# Reading a minibinder's interface with a Streptomyces TetR/AcrR family protein

Target sequence: MLSVARALRRRLRDHPHLVALVHERGLTDRMFLPAQRVLAREAHAAGLRGERAAEFVRAVQFQVVGHVLVERNRERAPAQHPAQEELRDAVSAGDDPALARALARPVDTERLFTTAVGALVRALLAPREEHPGADGRPGSR

Starting binder sequence: SLMTLEEALKKADEAAEKGEPIPKDIADEILKVVLYEIKTDPEKFSPEVIKQVDKLAEEYKKGKVSGTSIVLLLFPLLIAS

Computed backbone of the complex, before any changes:
Amino acid sequence: MLSVARALRRRLRDHPHLVALVHERGLTDRMFLPAQRVLAREAHAAGLRGERAAEFVRAVQFQVVGHVLVERNRERAPAQHPAQEELRDAVSAGDDPALARALARPVDTERLFTTAVGALVRALLAPREEHPGADGRPGSR
Amino acid sequence: SLMTLEEALKKADEAAEKGEPIPKDIADEILKVVLYEIKTDPEKFSPEVIKQVDKLAEEYKKGKVSGTSIVLLLFPLLIAS
């Protein structure tokens, strides 16, 4: 499942300016119909159905697209990245100078994507304790 | 063809980066590849997608759809494969 999300990110990152142009033209939903089919198969293989499968598909889709677009925008505007001293003042105020140094470095975007989406997928696949449906159908969740 | 799909997509992406229209020869090549894949492996596509691609190709040939527009509408099919 994570491998499918990583593959989708890689394919979109091969052509990031086309992705951005699709987004600017308001075509993002059309762009992701084929990816939604792939993600739906992954959700079904994991035993998700109905609303839970839809939540999974949407959440992964948004993360893949969001990471690609943000990564592209950061690459196009490197001069707008804040300096370490500005970050220290804004974020840590001297309590965590290693945080300010880390935020000033270039982002390892592939590792960040893997970490973030891995956590998201685990959360979406976790059993739910509460009864999410008010319809009272015990086997339909 | 004289150009691979990946070379055509790279050139389309470069045009998009510059804010320029995608060249007609690039759009033609991308459309050609998509139509070939539908003909040779139609099970990869839904019947609704095939119908929409055929309609888009017809409108593109009539000049009703730009080279940039047809590439953006076909691009998703190339990502999912």

The target was a Streptomyces protein containing a TetR/AcrR family transcriptional regulator C-terminal domain. The site was largely helical, with hydrophobic side chains interspersed among arginines and histidines. Helix 1 of the 81-residue binder met the target's His15, His17 and Leu18, while helix 4 and the tail ran from the target's Leu21 and Arg25 across Met31 to Arg11 and Pro34.

All structures and binding effects here were computed, not measured. Each trial made two replacements in the incumbent, the best design so far. Replaced residues always belong to the binder, and their contact partners to the target.

## Helix 4 and the tail

Trial 1 combined L72A and A80L. Leu72, in helix 4, had lain against the target's Leu21, Val22, Arg25 and Leu27, and Ala80, in the tail, against Pro34. The variant was predicted to bind better and became the incumbent. Ala72 kept only Leu21, but Leu80 reached the target's Leu8, Arg11, Leu12 and Phe32. Covering that largely hydrophobic patch plausibly helped, although neither replacement was tested alone, and binder Ser69 also gained a hydrogen bond to target Arg25.

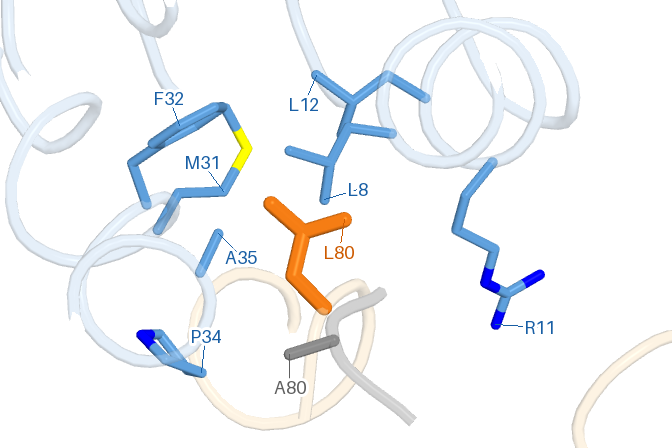
A80L, with the old side chain gray, the new one orange and target residues, including Leu8, Leu12 and Phe32, blue. Dashes in these pictures mark polar contacts in a single prediction; the discussion ignores those that don't recur across predictions.

Trial 2 changed the tail with L80F and S81N. Leu80 occupied its new patch, and Ser81 grazed the target's Pro34. The pair was predicted to be harmless, without displacing the incumbent. Phe80 kept leucine's partners and added Pro34 and Ala35, while Asn81 found no lasting contact. Leucine apparently covered enough already.

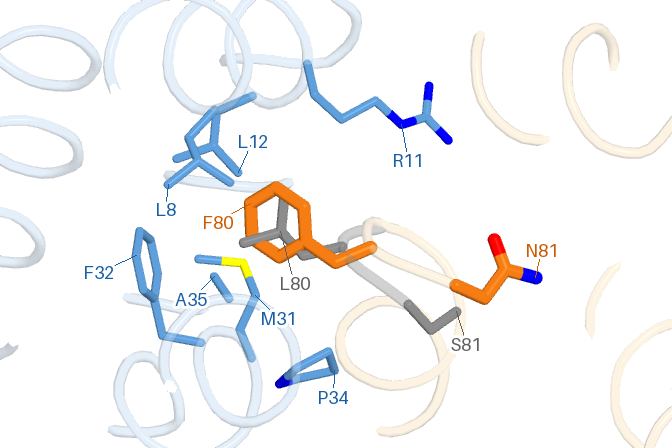
L80F and S81N beside the target's Leu8, Phe32, Pro34 and Ala35.

Trial 3 made A72V and F75Y in helix 4, where Ala72 touched the target's Leu21 and Phe75 touched His15, Leu18, Val19 and Val22. It came out level in the prediction, and the incumbent stayed. Val72 added Val22 and Arg25; Tyr75 hydrogen-bonded to His15 and exchanged Val19 for Met31. Both positions seemed to tolerate modest enlargement.

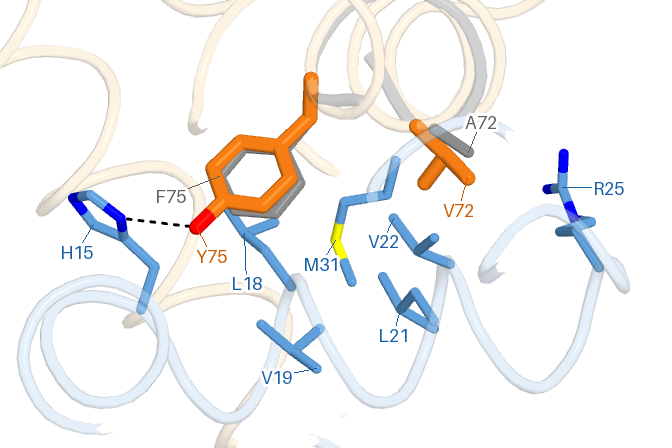
F75Y and A72V with the target's His15, Leu18, Leu21 and Val22.

## Where helices 1 and 4 meet the target

Trial 4 paired D13R with A72F. Asp13, in helix 1, touched the target's His15 and hydrogen-bonded to the backbone of His17 and Leu18; Ala72 touched Leu21. The variant was far inferior by the score and could not be placed reliably. A carboxylate suits the exposed backbone amides at the start of a helix, and arginine's side chain cannot accept those bonds. Bulk at position 72 may have contributed too.

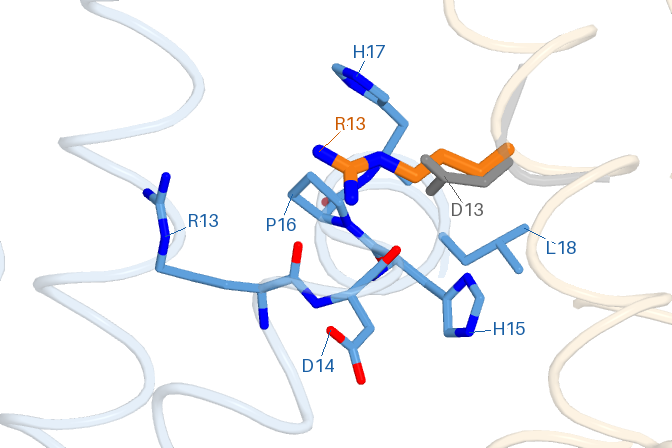
D13R laid onto the earlier pose, near the target's His15, His17 and Leu18.

Trial 5 introduced L9R and A72N, at residues touching the target's His15 and Leu21, respectively. It came out far behind in the prediction. The binder adopted a different pose, with Asn72 hydrogen-bonded to target Arg30 and Arg9 lacking a steady partner. Making both nonpolar contacts polar probably undermined the original arrangement.

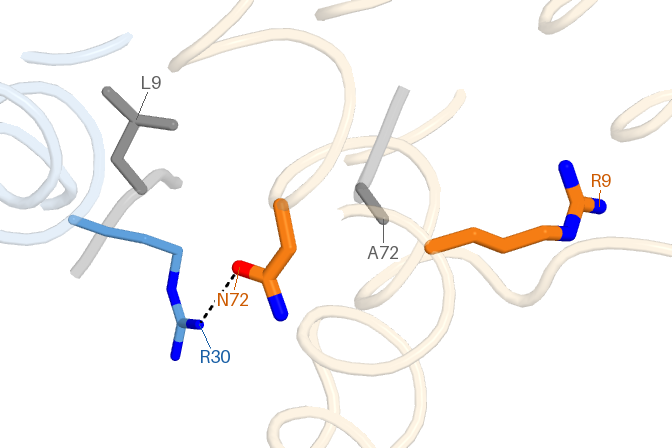
A72N and L9R with the target's Arg30, the old binder laid onto the new pose.

Trial 6 tested E6N and L80G. Glu6, in helix 1, formed a salt bridge with the target's Arg11 and a hydrogen bond with His15, while Leu80 covered the patch around Leu12. Predicted binding was worse. Asn6 held no partner, and Gly80 only brushed Pro34, Ala35 and Val38. Losing either the charge pair or the hydrophobic cover could explain this.

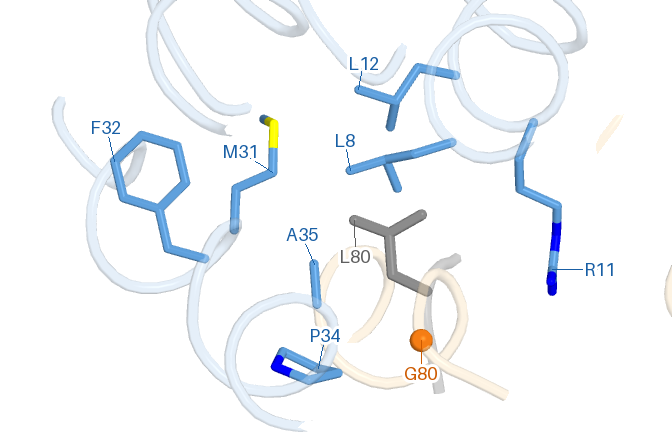
L80G beside the target's Leu8, Leu12, Phe32 and Pro34.

In trial 7, D13L and A72G replaced the aspartate bonded to the target's backbone and the alanine against its Leu21. The pair was predicted to be very harmful, and no dependable pose emerged. Leucine's side chain cannot accept hydrogen bonds, and glycine may have loosened helix 4.

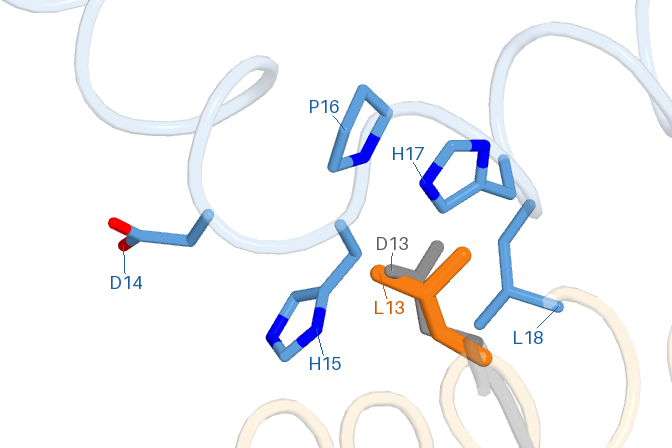
D13L laid onto the earlier pose, beside the target's His15, His17 and Leu18.

Trial 8 combined E6D, at the salt bridge to target Arg11, with V71Y, at a helix 4 residue that skimmed target Leu18. This design was predicted to bind far worse. Its placement was uncertain, so contacts offered no explanation; aspartate might have been too short, or tyrosine too bulky.

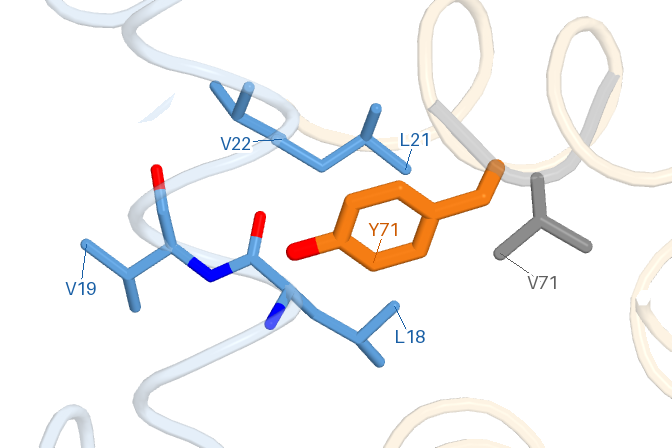
V71Y laid onto the earlier pose, near the target's Leu18, Leu21 and Val22.

Trial 9 made L9D and S69Q. Leu9 had rested against the target's His15, and Ser69 had hydrogen-bonded to Arg25. The variant fell far behind in the prediction, with no convincing pose. A charge at position 9 may have disturbed packing around helix 1, though the longer glutamine could share the blame.

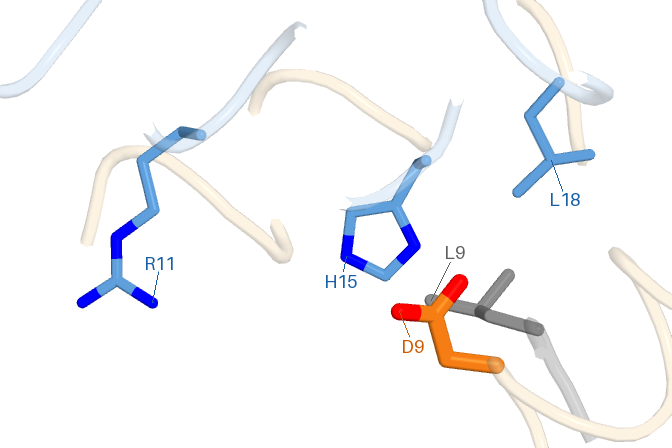
L9D with the target's Arg11, His15 and Leu18.

Trial 10 brought D13E and E17Q to helix 1. Asp13 held the target's backbone, while Glu17 touched target His17 and made a backbone hydrogen bond with target Arg76. The result was inferior by the score. Glu13 preserved aspartate's hydrogen bonds, but Gln17 lost Arg76, and binder Glu6 lost its salt bridge. The extra methylene at position 13 may have nudged the helix.

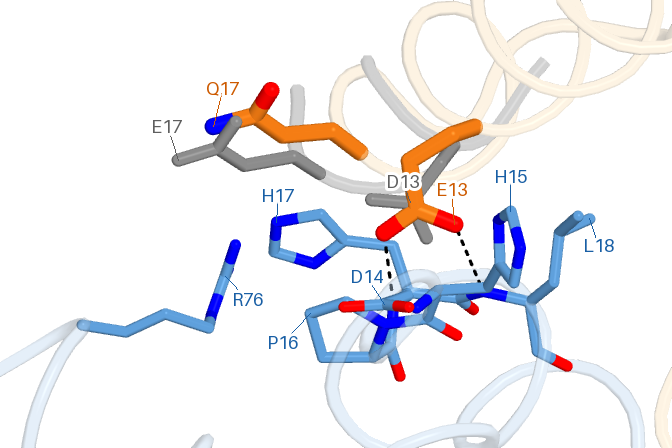
D13E and E17Q near the target's His17, Leu18 and Arg76.

Trial 11 repeated D13E, now with I79V in helix 4. Ile79 had contacted the target's Arg11, Leu12 and Met31, with a backbone hydrogen bond to Arg11. Binding was predicted to be far worse. Glu13 again kept the backbone bonds while Glu6 lost its salt bridge, and Val79 merely touched Arg11. The steeper drop than in trial 10 suggested that isoleucine's reach mattered.

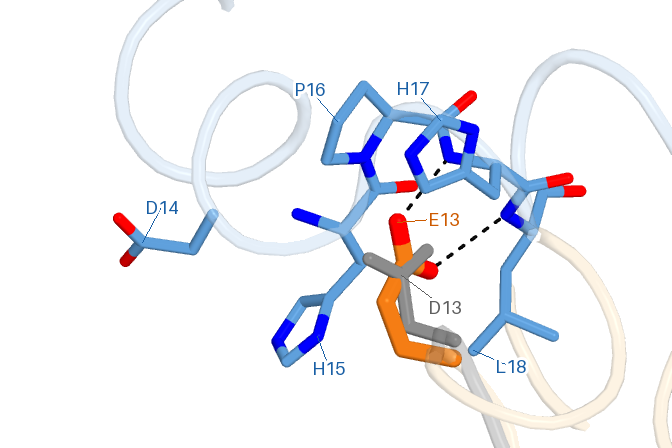
D13E beside the target's His15, Pro16, His17 and Leu18.

## The surface around target Val22 and its flanks

Trial 12 joined I30V and P76A. Ile30, in helix 2, had no regular target contact; Pro76, in helix 4, touched the target's Val22, Arg30 and Met31. The variant came out ahead in the prediction, and both replacements were carried forward. Ala76 retained Val22 and Met31, while binder Thr68 gained target Arg25 and binder Leu80 gained target Met31. Removing proline may have let helix 4 settle better, although an indirect effect of Val30 remained possible.

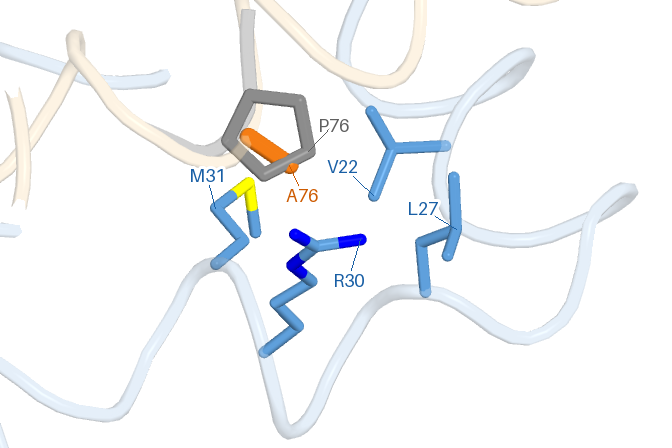
P76A with the target's Val22, Leu27, Arg30 and Met31.

Trial 13 tested L9M and A72M. Leu9 now only grazed the target's His15 and Leu18, and Ala72 still touched Leu21. The design was far inferior to the new incumbent by the score. Met9 remained peripheral and Met72 added Val22, but binder Glu6 and Ser69 lost their polar bonds to the target. The longer side chains may have displaced those neighbors.

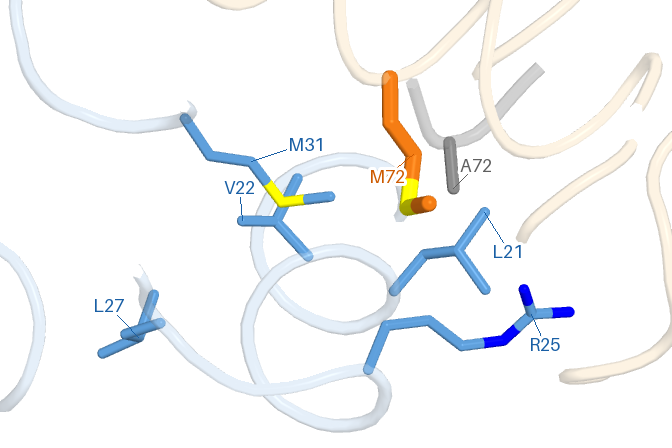
A72M among the target's Leu21, Val22, Arg25 and Leu27.

Trial 14 combined D13Y and F75Y, changing the backbone-bonded aspartate and the ring lying against the target's His15, Leu18, Val19, Val22 and Met31. Together they were predicted to be very harmful. The pose shifted, with Tyr13 moving to the target's Ala20 and Glu24, and Tyr75 keeping only His15 and Leu18. Since F75Y was tolerated in trial 3, D13Y was the likelier cause.

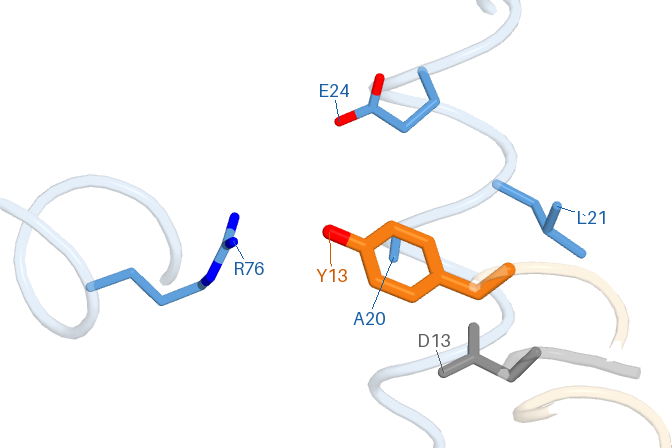
D13Y near the target's Ala20 and Glu24, the old binder laid onto the new pose.

Trial 15 made D13G and A76V, where Asp13 bonded to the target's His17 and Leu18, and Ala76 touched Val22 and Met31. It finished far behind in the prediction. Val76 added Leu27 and Arg30, but Gly13 lost the hydrogen bonds. That loss probably dominated, though both new residues are also poorer helix formers than alanine.

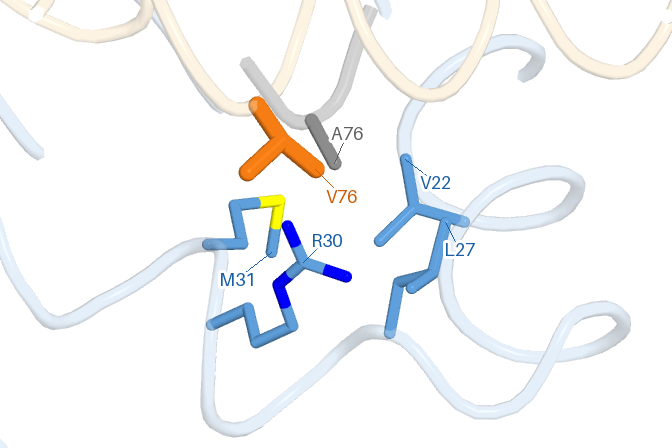
A76V against the target's Val22, Leu27, Arg30 and Met31.

Trial 16 paired L9D with S66W. Leu9 lightly touched the target's His15 and Leu18, and Ser66, in a loop, brushed Arg25. Predicted binding was far worse, and the binder had no reliable placement. The recurrence with Asp9 suggested a structural role for leucine, without clearing tryptophan.

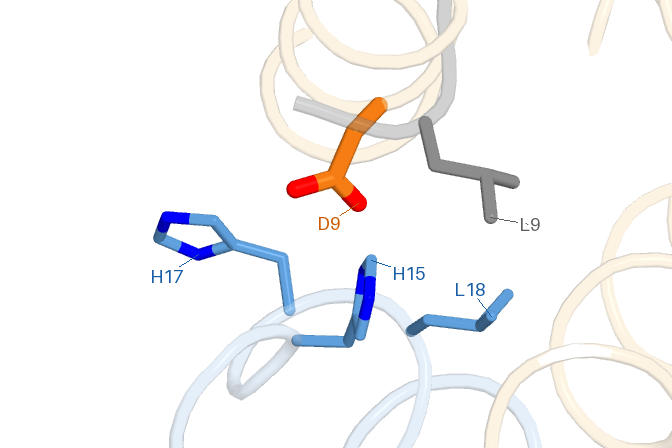
L9D beside the target's His15, His17 and Leu18.

Trial 17 introduced F75L and L77Y in helix 4. Phe75 spanned the target's surface from His15 to Met31, and Leu77 leaned on Arg30. The variant proved far inferior by the score. Leu75 lost Val19 and Val22, Tyr77 had no steady partner, and binder Ser69, Ala72 and Leu73 lost contacts. An aromatic ring at position 75 may have helped seat the helix.

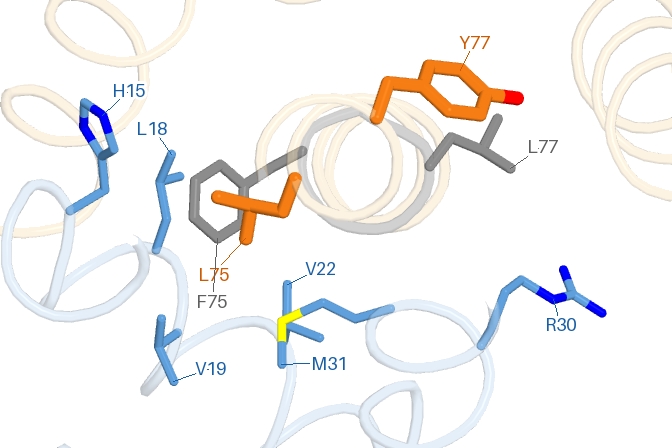
F75L and L77Y with the target's Val19, Val22, Arg30 and Met31.

## The interface as a whole

The best design came from trial 12. It carried I30V, L72A, P76A and A80L and was predicted to bind far better than the start, with a confidently modelled interface.

Final binder sequence: SLMTLEEALKKADEAAEKGEPIPKDIADEVLKVVLYEIKTDPEKFSPEVIKQVDKLAEEYKKGKVSGTSIVALLFALLILS

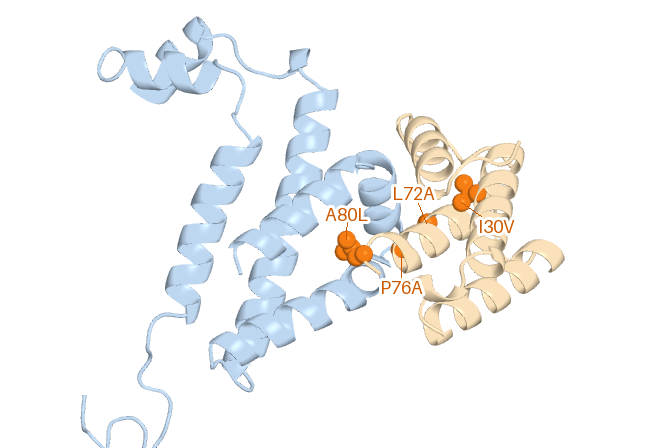
The final complex, target pale blue and binder pale orange, with side chains that differ from the start as orange spheres.

On binder helix 1, the predictions favored aspartate at position 13, bonded to the backbone of target His17 and Leu18; every variant lacking it fell behind, even with glutamate. They also favored keeping binder Glu6 opposite target Arg11, and binder Leu9 despite its slight contact.

On helix 4 and the tail, they favored an aromatic ring at 75 against target Leu18 and Val22, isoleucine at 79, and leucine or phenylalanine at 80 over target Leu8, Leu12 and Phe32. Small side chains suited the positions alongside: serine at 69, alanine or valine at 72, and alanine at 76.

Because replacements came in pairs, these preferences remain inferences. The predictions argued against charge at binder position 9, trimming 75, 79 or 80, and adding hydrophobic contacts at the expense of the polar bonds made by binder Glu6, Asp13 and Ser69.